Scientist: How does a small helical protein grip a surface where leucine, isoleucine and methionine side chains lie among charged and polar groups? That is the problem at this site on DNA polymerase V from Enterobacterales, and our binder has 90 residues to do it with.

The target sequence is MPRDYEIKGAFLQAISRDGRGRQVVTTGTFQRNLEAVNHIWTLQQCNQWIRREQNMFRELVTDGGENRTYALMNMGYVR

The starting binder is SPSPAELRRRLRALLARLRRMKRRGASGEELRRTIRREFSREDRRALLRALGREPGDEDVDKFVIFLAMNADSPDVSDDELLEMFARILQ

Colleague: It has to cover the greasy parts without stranding polar groups away from water. At the outset, the binder's fourth helix lies across target L12, I15, M56 and L72, flanked by its second and fifth helices. All structures and binding effects here come from prediction, with no laboratory measurement behind them. Each candidate is compared with the incumbent, the best design so far.

Scientist: What does I65L, in the fourth helix, do?

Colleague: The modelled interface deteriorates sharply. Binder I65 nestles against target L12, I15 and L72, whereas the leucine version has no reliable docked position. Leucine is just as greasy but branches farther from the backbone, so shape probably matters here.

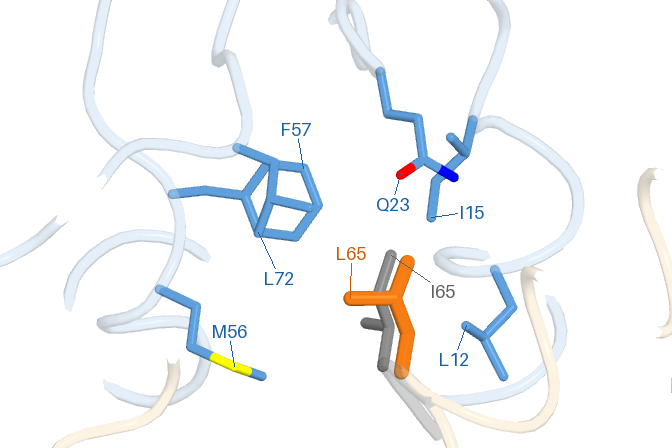
I65L beside target L12, I15 and L72, with the old side chain gray, the new one orange and target residues blue. Each close-up shows one of several predicted models, with close polar atoms joined by dashes; the text counts only contacts that most of the models share.

Scientist: And I65K?

Colleague: That candidate is far less likely to bind, by the model. Again no trustworthy placement emerges. Lysine would bring a charge into the hydrophobic patch that isoleucine covers, presumably at a high cost in lost hydration.

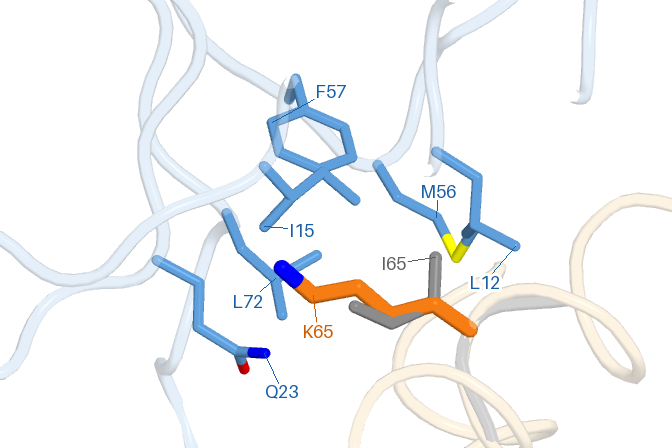
I65K, overlaid on the earlier design's pose, near target L12, I15 and L72.

Scientist: What about R36V, in the second helix?

Colleague: The modelled interface improves, making this the incumbent. The arginine only grazes target V78, while valine rests against target M75. Binder R32 and R33 also settle against M75, although binder E29 loses its hydrogen bond to that residue's backbone. A compact side chain may let the helix sit more snugly here.

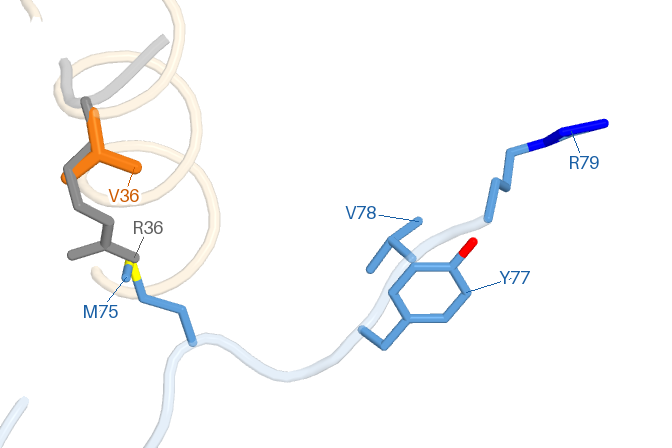
R36V with target M75, V78 and R79.

Scientist: Suppose R32L, D79E and L89Q go in together.

Colleague: The binder is more likely to bind, by the model, and all three carry forward. Leucine gives up the arginine's hydrogen bond to the target M73 backbone, keeps contact with target M56 and L72, and trades M75 for V78. Binder V36 also shifts to V78, and binder E29 hydrogen-bonds to target N74. Positions 79 and 89, in the fifth helix, have no lasting target contact before or after. Leucine suits its hydrophobic neighbours, but the credit belongs to the set.

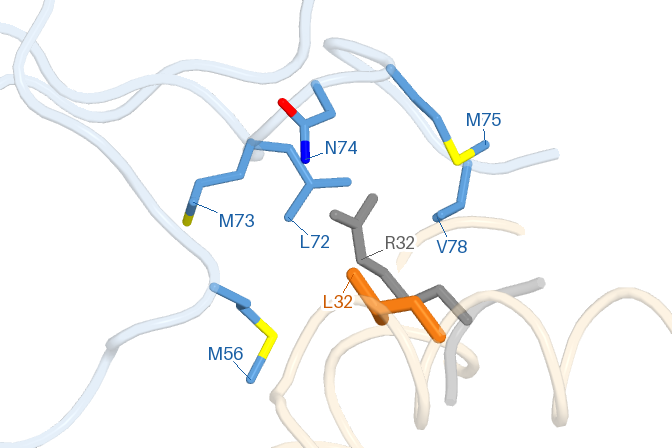
R32L among target M56, L72, M75 and V78.

Scientist: How does the combination of E29R, S73H and D78A fare?

Colleague: It is less likely to bind, by the model. In the second helix, arginine still touches target N74 but lacks the glutamate's hydrogen bond. Loop residue H73 bonds to target K8, which serine only brushed, and binder position 78 stays clear of the target. Losing the N74 bond could matter, though no mutation is isolated.

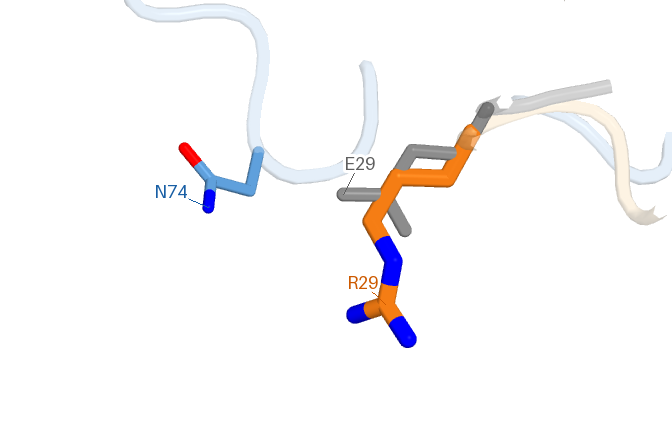
E29R next to target N74.

Scientist: Does V36I make a difference?

Colleague: The modelled interface is essentially unchanged, so valine stays. Both side chains lean on target V78, and the extra carbon appears to add nothing useful.

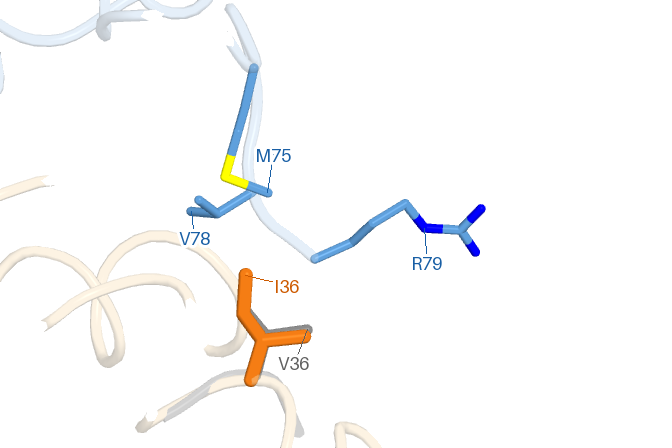
V36I near target M75, V78 and R79.

Scientist: What happens with D61N, in the fourth helix?

Colleague: Here the modelled interface deteriorates. Aspartate forms a salt bridge with target R17 and lies against V78 and R79, all of which asparagine barely reaches. Binder K62 also loses its hydrogen bond to the target L12 backbone. Since the two side chains are nearly the same size, the negative charge looks like the important feature.

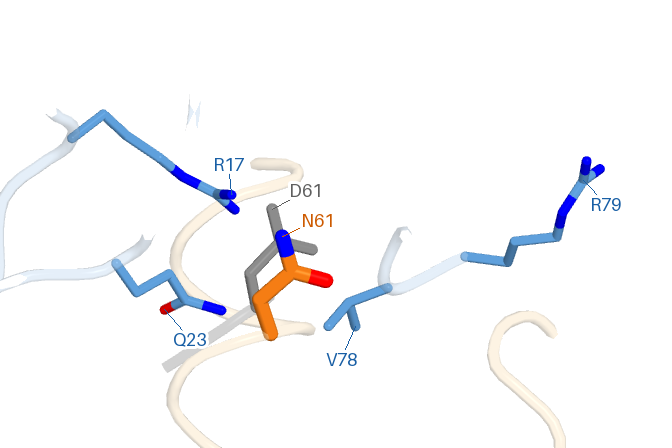
D61N with target R17, Q23, V78 and R79.

Scientist: And Q90H, at the binder's C-terminus?

Colleague: It is about as likely to bind, by the model, and is not kept. Glutamine and histidine each just skim target Q13, so there seems little to gain or lose.

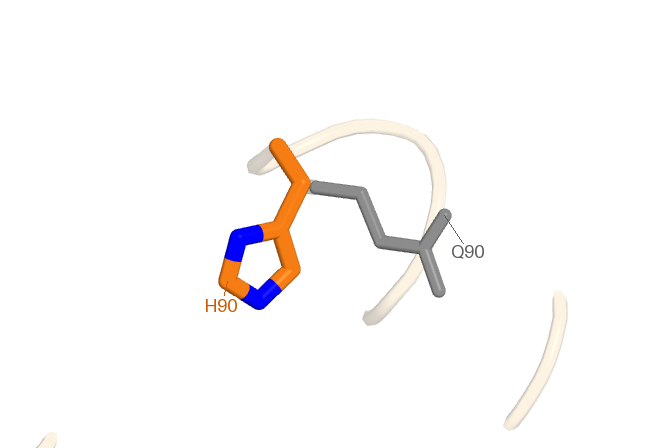
Q90H, with no target residue close enough to be drawn.

Scientist: What comes of E29R with D72H and R87K?

Colleague: The modelled interface deteriorates. Binder R29 again lacks the hydrogen bond to target N74. In the loop, H72 reduces a salt bridge with target K8 to a hydrogen bond, though it also removes a negative charge near target E53. In the fifth helix, K87 lets go of target Y5, which arginine touched. Both candidates carrying E29R do worse, which casts suspicion on it without settling the blame.

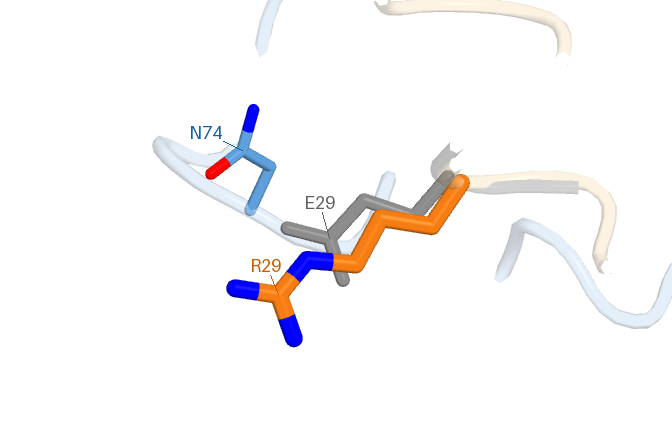
E29R, from the combination with D72H and R87K, beside target N74.

Scientist: How about I65Q?

Colleague: By the model, it is much less likely to bind. In the incumbent, isoleucine touches target L12, I15, F57, L72 and V78. Glutamine retains only I15 and hydrogen-bonds to target Q23, while binder A68 comes away from target M56. A polar bond apparently cannot replace that close hydrophobic fit, which leucine and lysine also seem unable to supply.

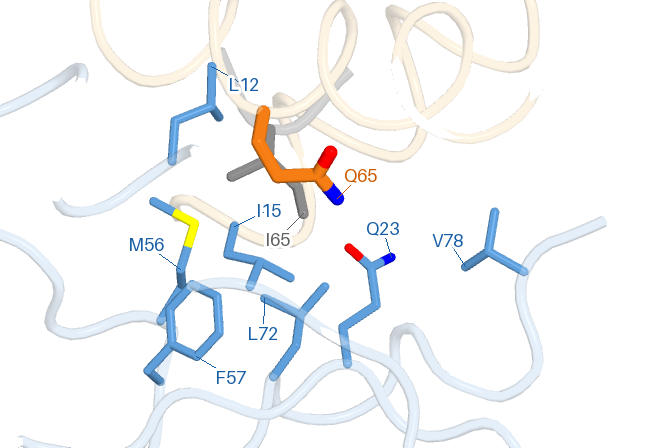
I65Q amid target L12, I15, Q23, F57, L72 and V78.

Scientist: What if V36R puts the original arginine back?

Colleague: The modelled interface holds about level, and valine remains. Arginine now hydrogen-bonds to the backbone of target M75, V78 and R79, but binder L32, D61 and V64 lose touch with V78. Those effects may cancel. Valine's earlier advantage came with arginine at binder position 32, so it seems to depend on the surroundings.

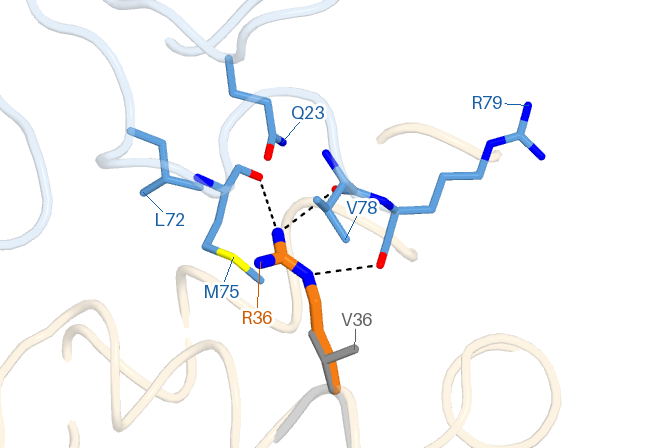
V36R alongside target M75, V78 and R79.

Scientist: What does R33Y do in that same helix?

Colleague: It leaves the binder less likely to bind, by the model. Arginine has only a glancing contact with target M75, and tyrosine finds no stable partner. Binder D61 and I65 both slip off target V78, so the harm may be indirect; the local contacts do not explain it.

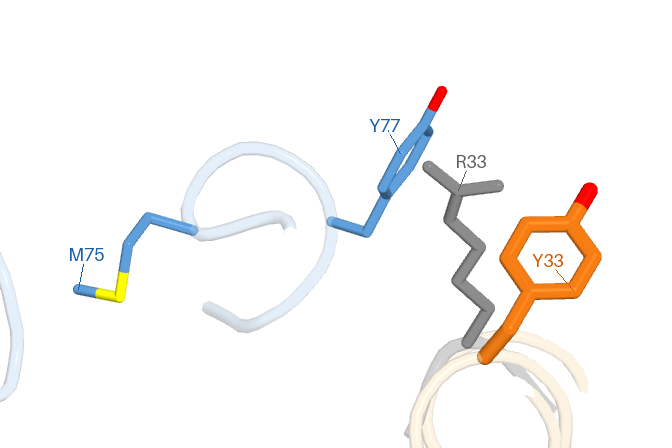
R33Y near target M75 and Y77.

Scientist: And G28V, also in the second helix?

Colleague: The modelled interface deteriorates badly. Glycine sits just within reach of target N55 and M56, and valine presses on both. Meanwhile binder L32 loses target M56, and binder V36 and D61 lose target V78. The added bulk probably props the helix away from the surface, costing more than it gains.

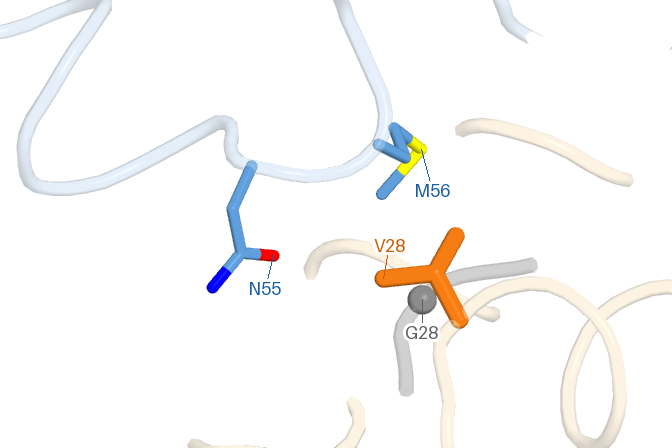
G28V facing target N55 and M56.

Scientist: Is the first helix sensitive to K22N?

Colleague: The candidate is no more or less likely to bind, by the model, and the incumbent stands. Lysine's faint contact with target N55 disappears, while the binder G28 backbone gains a hydrogen bond to it. Position 22 appears peripheral.

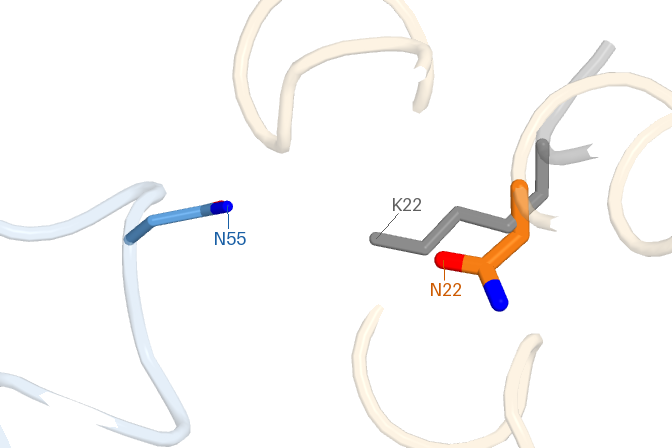
K22N near target N55.

Scientist: What about K62F, in the fourth helix?

Colleague: Binding becomes far less likely, by the model. Lysine lies along target L12 and I15 and hydrogen-bonds to the backbone of both. Phenylalanine keeps only the contact with I15. A ring cannot donate those bonds, so this spot seems to need a polar tip as well as a greasy stem.

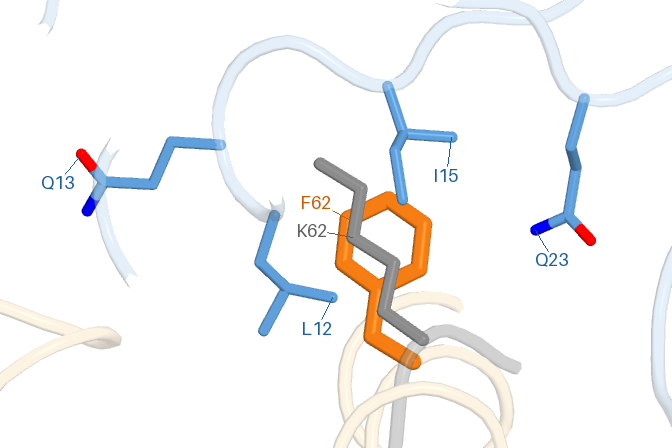
K62F with target L12, Q13 and I15.

Scientist: And V76A, in the loop before the fifth helix?

Colleague: The modelled interface hardly changes, and the mutation is left behind. Valine merely brushes target P2 and alanine falls short of it, suggesting that this contact contributes little.

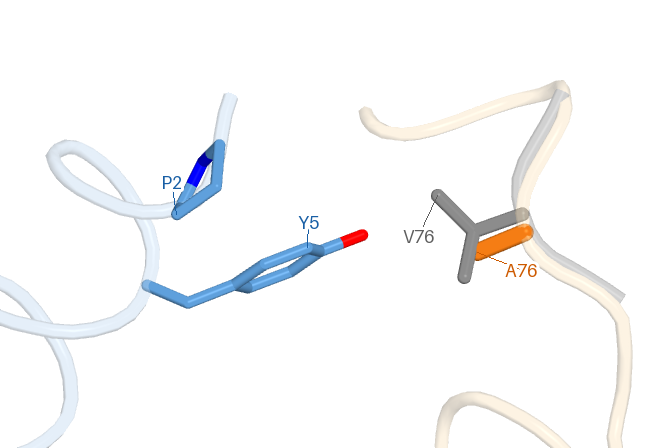
V76A near target P2 and Y5.

Scientist: How does N70S turn out, in the fourth helix?

Colleague: The modelled interface improves, and this becomes the incumbent. By now asparagine scarcely contacts target K8, whereas serine hydrogen-bonds to target Y5. Binder S73 also bonds to Y5, and binder F66 gains contact with it. The shorter side chain plausibly makes room for the tyrosine while offering it a polar partner.

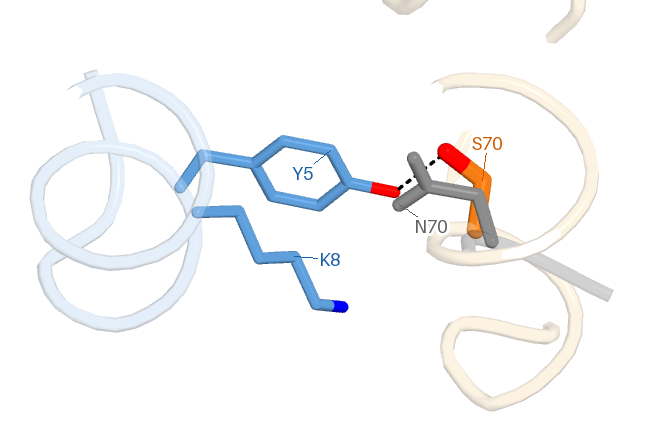
N70S beside target Y5 and K8.

Scientist: What does R87I do in the fifth helix?

Colleague: It is roughly as likely to bind, by the model, so arginine stays. Either side chain rests against target M1, which suggests that a stretch of hydrocarbon is enough there.

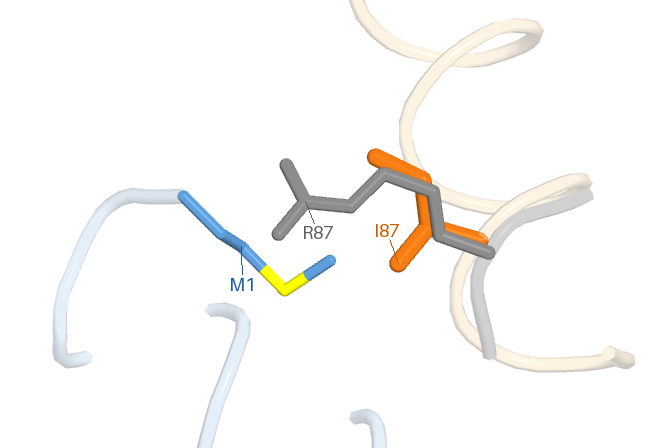
R87I next to target M1.

Scientist: Which design comes out best overall?

Colleague: The one carrying R32L, R36V, N70S, D79E and L89Q. It is far more likely to bind than the start, by the model, and its interface is predicted with confidence.

Its sequence is SPSPAELRRRLRALLARLRRMKRRGASGEELLRTIVREFSREDRRALLRALGREPGDEDVDKFVIFLAMSADSPDVSDEELLEMFARIQQ

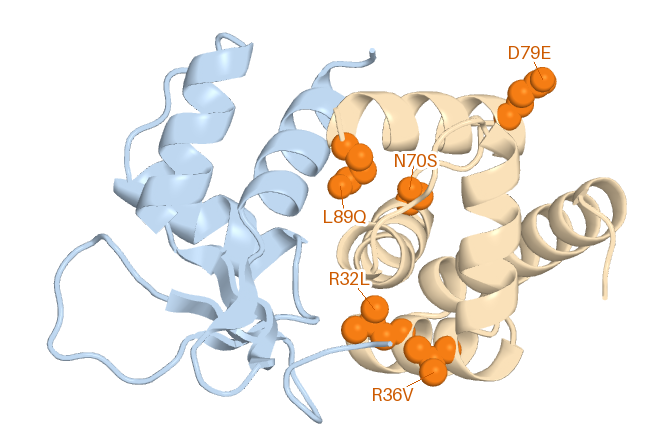
The whole final complex, with the target pale blue, the binder pale orange and the side chains that differ from the start as orange spheres.

Scientist: So what does this target want from a binder?

Colleague: The predictions favor a closely fitted hydrophobic centre, with binder I65 against target L12, I15, F57, L72 and V78. Binder L32 extends that patch toward target M56, although its benefit is never isolated. Binder F66, M69 and I88 add further packing, but their roles are untested.

Around that centre, they favor specific polar partners: lysine at binder position 62 for the target L12 and I15 backbone, a negative charge at 61 for target R17, and a small hydroxyl side chain at 70 for target Y5. More tentatively, they favor keeping binder E29 for target N74 and binder D72 for target K8. Binder position 36 accepts valine, isoleucine or arginine once L32 is present, and positions 22, 76, 87 and 90 tolerate the substitutions tried.

They argue against reshaping binder position 65 or making it polar, neutralizing 61, putting an aromatic ring at 33 or 62, and adding bulk at 28, where glycine seems to let the second helix lie close to the target.